# Shaping a nanobody against a DUF1653 protein

The target is a DUF1653 domain-containing protein, possibly just one domain of it. The nanobody's site lies mainly on β-strands, with neighboring loops.

Target sequence: MSDVPQPGTMWRHYNGKQYEVLAIANIASENPRYPVTVIYVGDNGNIWTRDASDWHRSMTLIEDRKCN

Starting nanobody: QVQLQESGGGLVQPGGSLRLSCAASGRTDGIITMSWFRQAPGKEREFVATALVSYDITFYADSVQGRFTVSRDNAKNTVYLQMNSLKPEDTAVYYCAILRRTSEGLIYRYWGQGTQVTVSS

A model of the two together, with the target as the first chain:
């Protein structure tokens, strides 16, 4: 369960809202007080964080579509 | 309904610099992020950098941190990528992308056609 989402990928929460992963903080941390953390953005432009270990509980990867 | 046009690619020696531009036109309301990705031959497209529209905040891939700078001009519909200290591994087609929320509340990513950057001696 330690799959860390990659920056630039898009995800759908089970409530229907979509998010883009911006960065991963604490990627080298072995200290549980500083867990590996996903930084992401939603539809209103606000930035959120979540423990990477909790990411896949609610998020499913979205395939990107090309628009010409 | 969104068109993205990249420019500024070319051939450069290692250690050199290039500045990429991307202009968005068409339906440009609701842009959330303006980003750069790249794809080298035989590899998957990878994230390079992003600028948030709502904040003066940027993010970079580890491989380009400290060498590349993403910025937006005062027109809000153009994003730039200043690439310094270029290395052969930066050789790729560079794509501009925007993340846009539609009036129906859906989020789509729109892609440009790409501009080639080649770093070779």
């Amino acid at each position: 369960m330690s799959d860390v989402p990659q920056p630039g990928t898009m995800w759908r929460h089970y409530n229907g809202k979509q998010y883009e992963v911006l960065a991963i903080a604490n990627i080298a941390s072995e200290n549980p007080r500083y867990p590996v953390t996903v930084i992401y953005v939603g539809d209103n432009g606000n930035i959120w964080t979540r423990d990477a270990s909790d990411w896949h509980r609610s998020m499913t990867l979205i395939e990107d579509r090309k628009c010409n | 309904q969104v068109q993205l046009q990249e420019s500024g690619g070319g051939l450069v020696q290692p250690g050199g610099s290039l500045r990429l531009s991307c202009a968005a036109s068409g339906r440009t309301d609701g842009i959330i992020t303006m980003s750069w990705f790249r794809q080298a031959p035989g590899k998957e497209r990878e994230f390079v950098a992003t600028a948030l529209v709502s904040y003066d905040i940027t993010f970079y891939a580890d491989s380009v941190q400290g060498r590349f700078t993403v910025s937006r001009d005062n027109a809000k519909n153009t994003v730039y990528l200043q690439m310094n200290s270029l290395k052969p591994e930066d050789t790729a087609v560079y794509y501009c992308a925007i993340l846009r929320r539609t009036s129906e509340g859906l989020i789509y990513r729109y892609w440009g056609q790409g501009t080639q950057v080649t770093v070779s001696s």

The site combines hydrophobic target residues (M10, L22, A23, I39, V41, I47) with polar Q18 and N46 and acidic E20, D43 and D64. Numbering is sequential along each chain and follows no antibody scheme. Every structure and binding effect here is computed, not measured. Each design modifies the template, meaning the best design so far, and is compared with it.

## Design 1

Problem: What does S54→N + Y55→L + R109→Y do to the starting nanobody?

Solution: It is predicted to bind more weakly. In CDR3, R109 forms salt bridges with target E20 and D64, whereas tyrosine offers E20 an uncharged hydrogen bond. In CDR2, L55 meets target I47 but cannot hydrogen-bond to N46. Either loss could contribute.

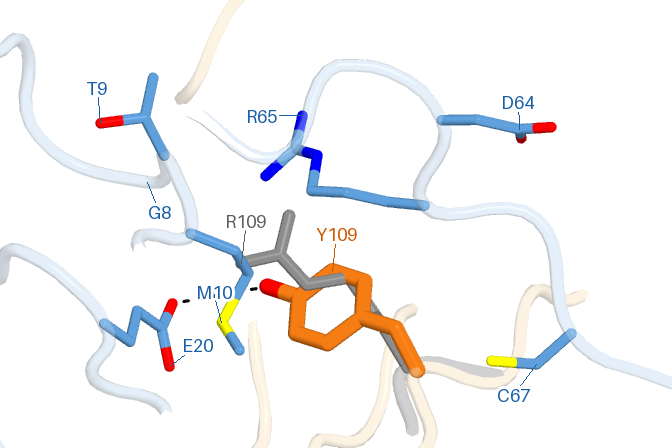
R109→Y near target E20 and D64, with the old side chain gray, the new one orange and target residues blue. These views use one predicted model apiece and draw its polar contacts as dashes; the description keeps to bonds found in a majority of the models.

## Design 2

Problem: How does S54→R + Y55→G + I57→L fare?

Solution: It is tolerated, leaving the template unchanged. Glycine gives up the hydrogen bond to target N46, and L57 only grazes target I47. R54 may compensate by bonding to target N46 and the N44 backbone.

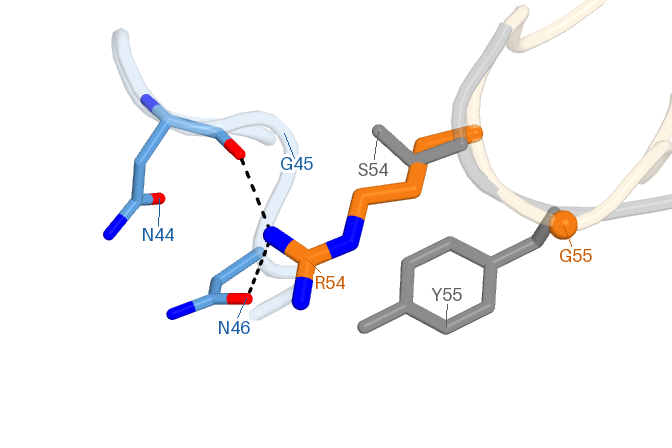
S54→R + Y55→G beside target N44, G45 and N46.

## Design 3

Problem: What follows from F59→H + L106→M?

Solution: The calculation strongly disfavors it and cannot place the nanobody reliably. F59 in CDR2 covers target L22, A23 and I39, while L106 merely brushes target Q18. Putting polar histidine on that hydrophobic patch is the likelier cause.

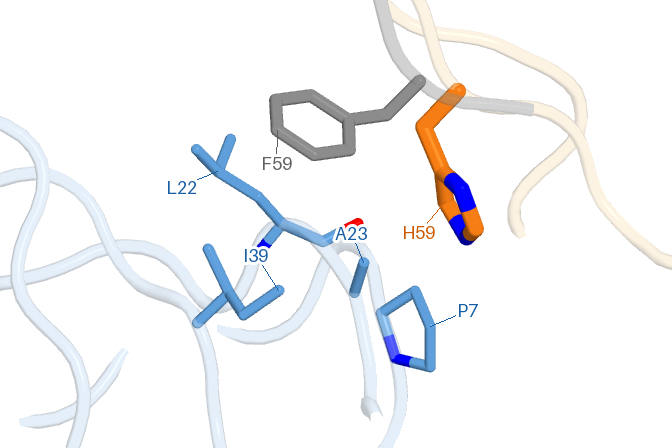
F59→H with target P7, L22, A23 and I39.

## Design 4

Problem: What is the effect of I57→M?

Solution: Predicted affinity is about the same, so I57 stays. Both hydrophobic side chains rest against target I47, which the binder's Y55 now also touches.

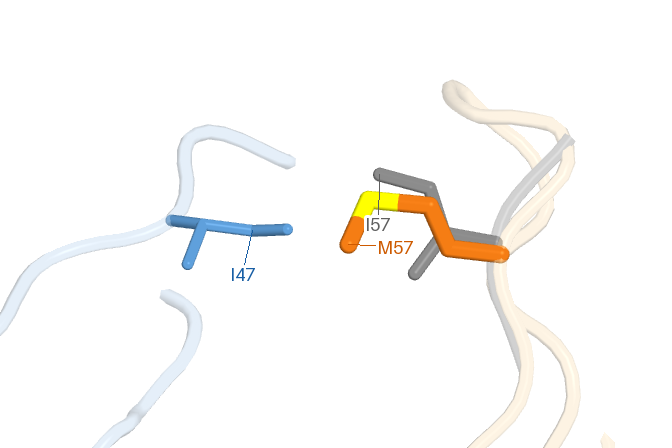
I57→M beside target I47.

## Design 5

Problem: How does L106→R + I107→L compare?

Solution: It is predicted to bind more tightly and becomes the template. R106 skims target Q18 as leucine does. L107 preserves the backbone hydrogen bond to target Q18 and the packing against Q18 and D43. These similar CDR3 contacts do not explain the gain.

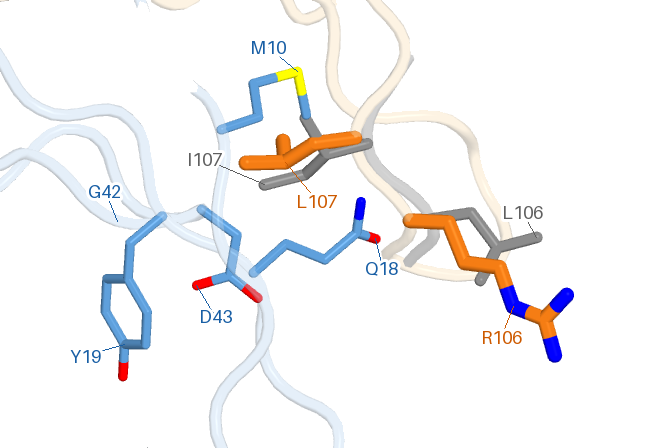
L106→R + I107→L near target Q18 and D43.

## Design 6

Problem: What does Y55→W change?

Solution: The calculation finds it neutral, and tyrosine stays. A hydrogen bond to target N46 gives way to one with the G45 backbone, apparently an even trade.

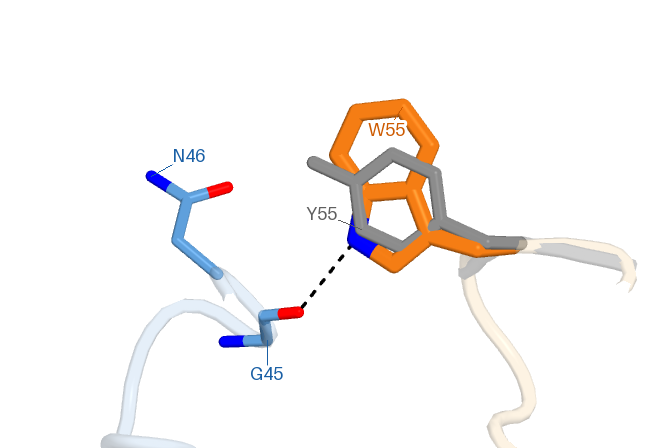
Y55→W beside target G45 and N46.

## Design 7

Problem: What happens with L52→R + R101→Y?

Solution: It is expected to reduce affinity sharply. R52 reaches the target's G45 backbone but abandons target L22, bringing charge to a hydrophobic spot. Y101 still lies against target D43 without arginine's hydrogen bond to its backbone. Either substitution could be responsible.

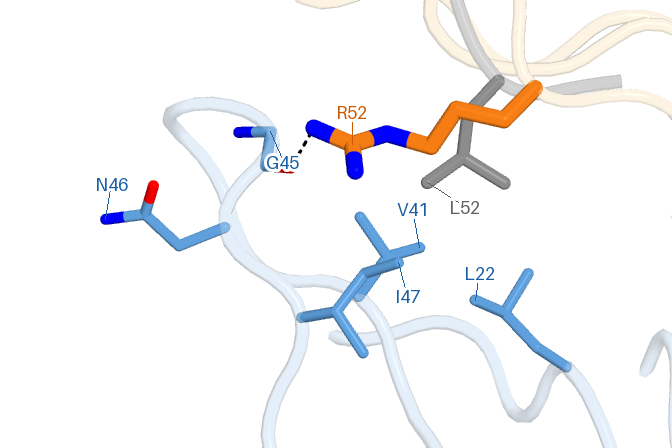
L52→R among target L22, G45 and I47.

## Design 8

Problem: How does R106→S + L107→T + R109→Y fare?

Solution: It is predicted to be very damaging. S106 makes no lasting contact, and the smaller T107 loses the backbone hydrogen bond to target Q18 and most of its packing. Y109 forfeits the salt bridges, so CDR3 probably loosens at several points.

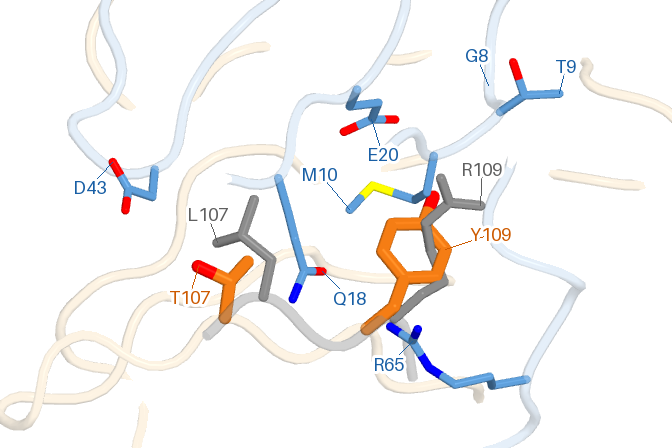
L107→T + R109→Y near target Q18, E20 and D43.

## Design 9

Problem: What does R109→Y do alone?

Solution: The design is predicted to bind more weakly. Tyrosine hydrogen-bonds to target E20 and touches R65, but arginine's salt bridges, its bond to the target's G8 backbone and its packing on M10 disappear. A neutral ring seems a poor replacement between acidic side chains.

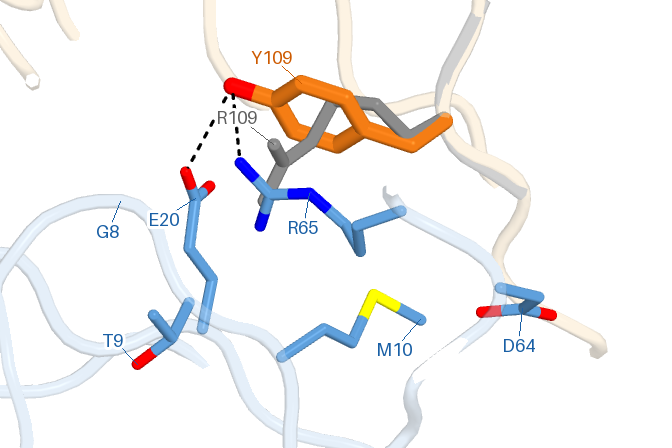
R109→Y among target G8, M10, E20, D64 and R65.

## Design 10

Problem: What follows from L52→T + Y55→F + R109→E?

Solution: The calculation heavily disfavors it. E109 pairs with target R65 but sits close to target E20, where repulsion is likely. T52 also loses target I47, and F55 lacks the hydroxyl that bonds to target N46, so charge reversal may not be the only cost.

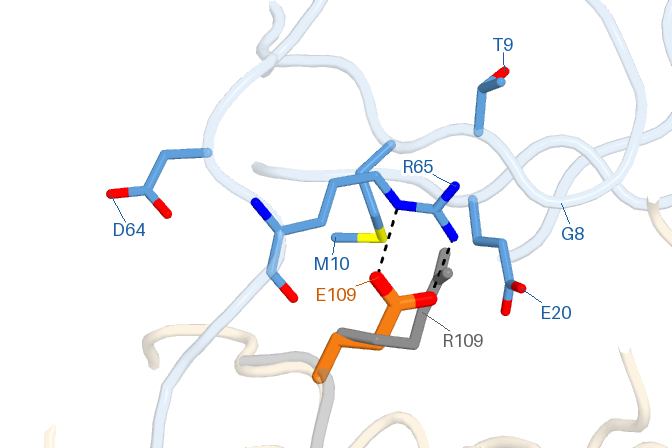
R109→E near target E20, D64 and R65.

## Design 11

Problem: What is the effect of E104→P?

Solution: It is expected to enhance affinity and joins the template. Glutamate has no stable target contact, and proline only brushes target D43. However, the binder's neighboring G105 gains backbone hydrogen bonds to target Q18 and D43. Proline may steady CDR3 in a suitable shape, and removing negative charge near D43 may also help.

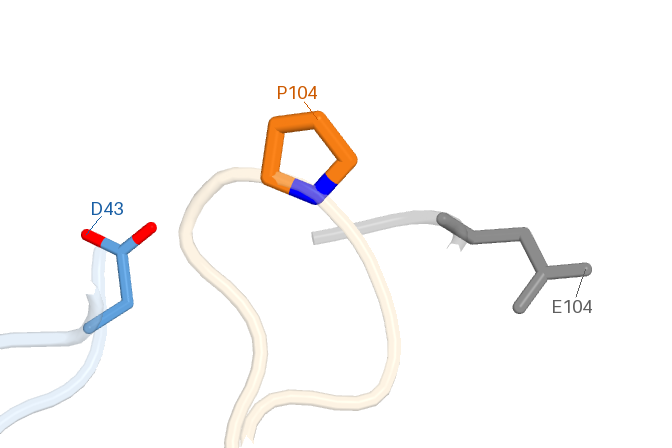
E104→P beside target D43, with the old binder overlaid on the new pose.

## Design 12

Problem: How does I32→M + R101→N compare?

Solution: It is predicted to bind more weakly. In CDR1, M32 trades target V41 for G42. The shorter N101 scarcely reaches target D43 and loses the hydrogen bond to its backbone, a plausible cost that is not tested separately.

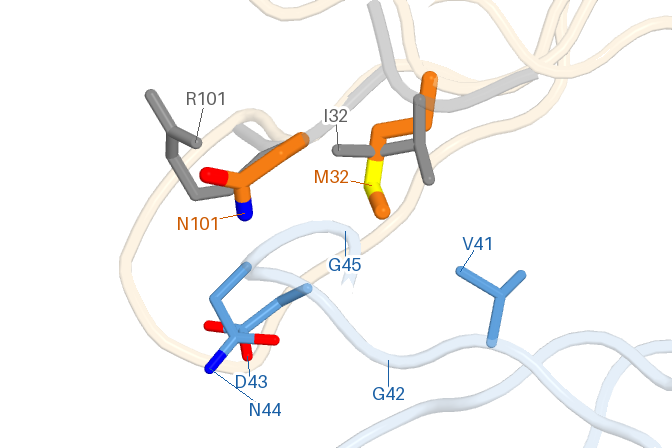
I32→M + R101→N near target V41, G42 and D43.

## Design 13

Problem: What does I32→R change?

Solution: Expected affinity holds roughly level, and I32 stays. Arginine hydrogen-bonds to the target's D43 backbone and lies along N44 and G45, perhaps offsetting the lost hydrophobic contact with V41.

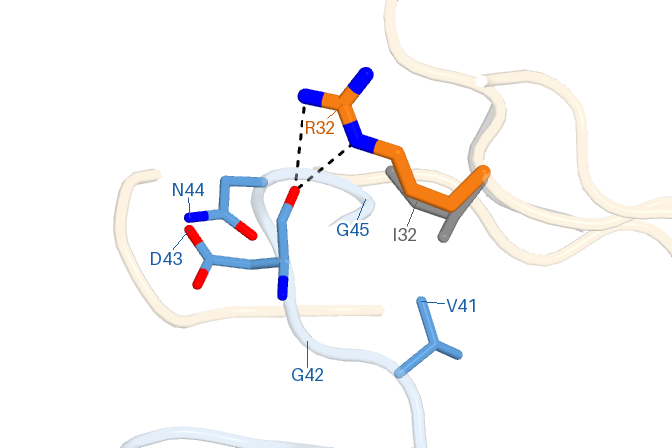
I32→R alongside target V41 through G45.

## Design 14

Problem: What happens with Y55→H + R106→Q + L107→Y?

Solution: The calculation disfavors it. Q106 and Y107 add hydrogen bonds to the target backbone, but H55 loses target N46 and Y107 lacks leucine's packing on target Y19 and D43. The new polar contacts apparently do not repay these losses.

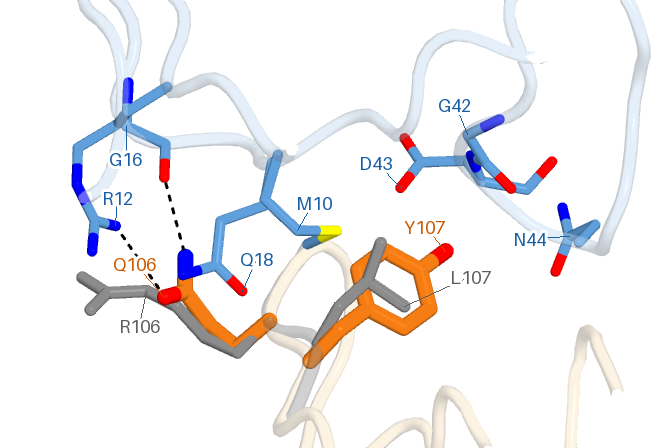
R106→Q + L107→Y near target G16, Q18, G42 and D43.

## Design 15

Problem: How does T50→V + L99→V + L107→I fare?

Solution: It is predicted to be advantageous and becomes the template. V50 replaces a hydroxyl with a methyl and settles against target L22, which threonine hardly reaches. The smaller V99 releases target M10, while I107 picks it up. Hydrophobic fit may improve, though no single substitution can be credited.

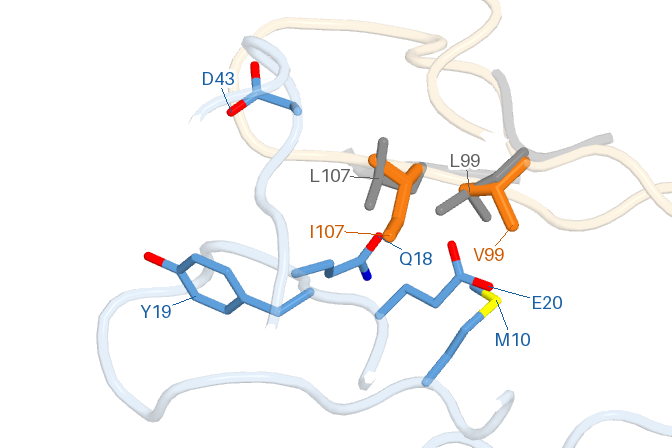
L99→V + L107→I near target M10, Q18, Y19 and E20.

## Design 16

Problem: What follows from V99→F + S103→T?

Solution: The design is predicted to bind far more weakly. F99 adds contact with target M10 and Y19, but I107 loses target M10 and G105 loses its backbone bond to target Q18. T103 gives up only a glancing contact with target D43, suggesting that the bulky ring displaces its CDR3 neighbors.

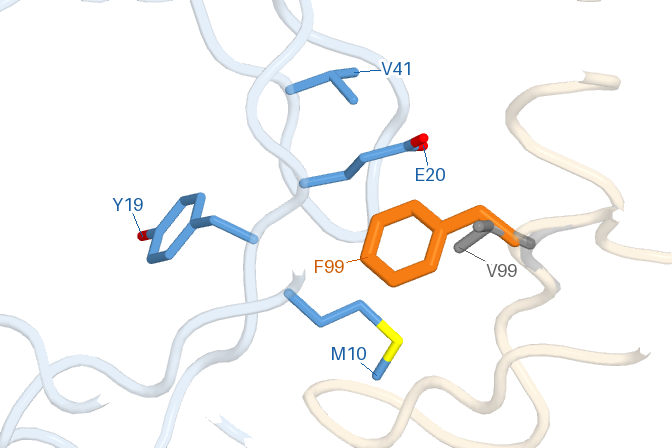
V99→F among target M10, Y19, E20 and V41.

## Design 17

Problem: What is the effect of R101→H?

Solution: It is predicted to be tolerated, and R101 stays. Histidine replaces the salt bridge to target D43 with hydrogen bonds to that residue's side chain and backbone, which seem to serve about equally well.

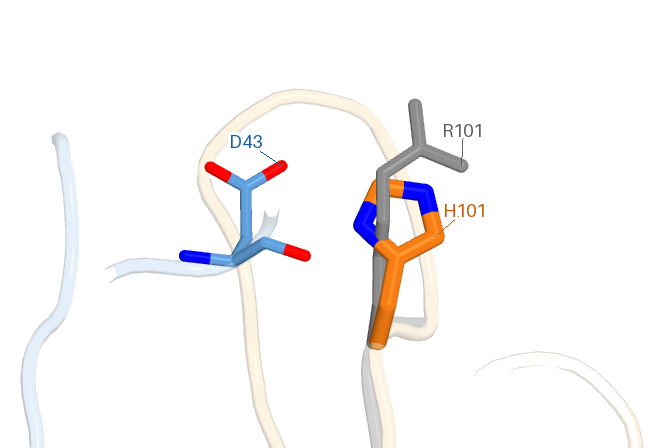
R101→H beside target D43.

## What the target wants

The best overall is design 15, predicted to bind far more tightly than the start. It carries T50→V + L99→V + E104→P + L106→R, with position 107 back to isoleucine.

Final nanobody: QVQLQESGGGLVQPGGSLRLSCAASGRTDGIITMSWFRQAPGKEREFVAVALVSYDITFYADSVQGRFTVSRDNAKNTVYLQMNSLKPEDTAVYYCAIVRRTSPGRIYRYWGQGTQVTVSS

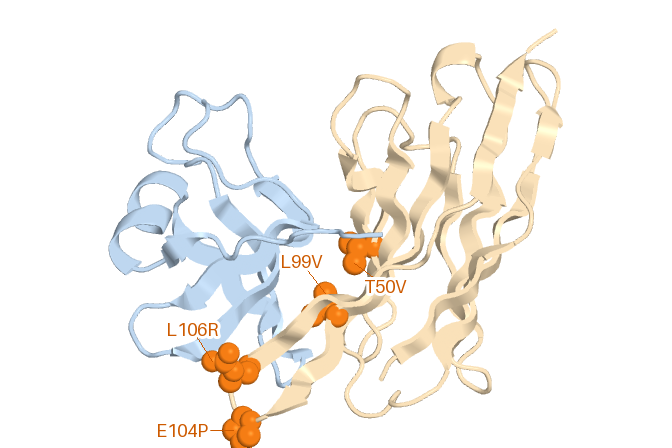
The final complex, with the target pale blue, the binder pale orange and side chains that differ from the start as orange spheres.

The predictions favor hydrophobic CDR2 side chains, V50, L52 and F59, over the target patch of L22, A23, I39 and I47. In CDR3 they favor arginine at 109 between target E20 and D64, and arginine or histidine at 101 to bond with target D43. They also favor proline at 104, beside the G105 backbone bonds, with a compact aliphatic residue at 99 and isoleucine or leucine at 107. Binder T33 adds a hydrogen bond to target E20, and framework F37, F47 and W111 extend the interface. Binder positions 32, 55 and 57 accept some variation.

The clearest thing to avoid is giving up R109. Combined substitutions also argue against polar residues at 52 or 59 and bulky rings at 99 or 107, even when they add contacts of their own.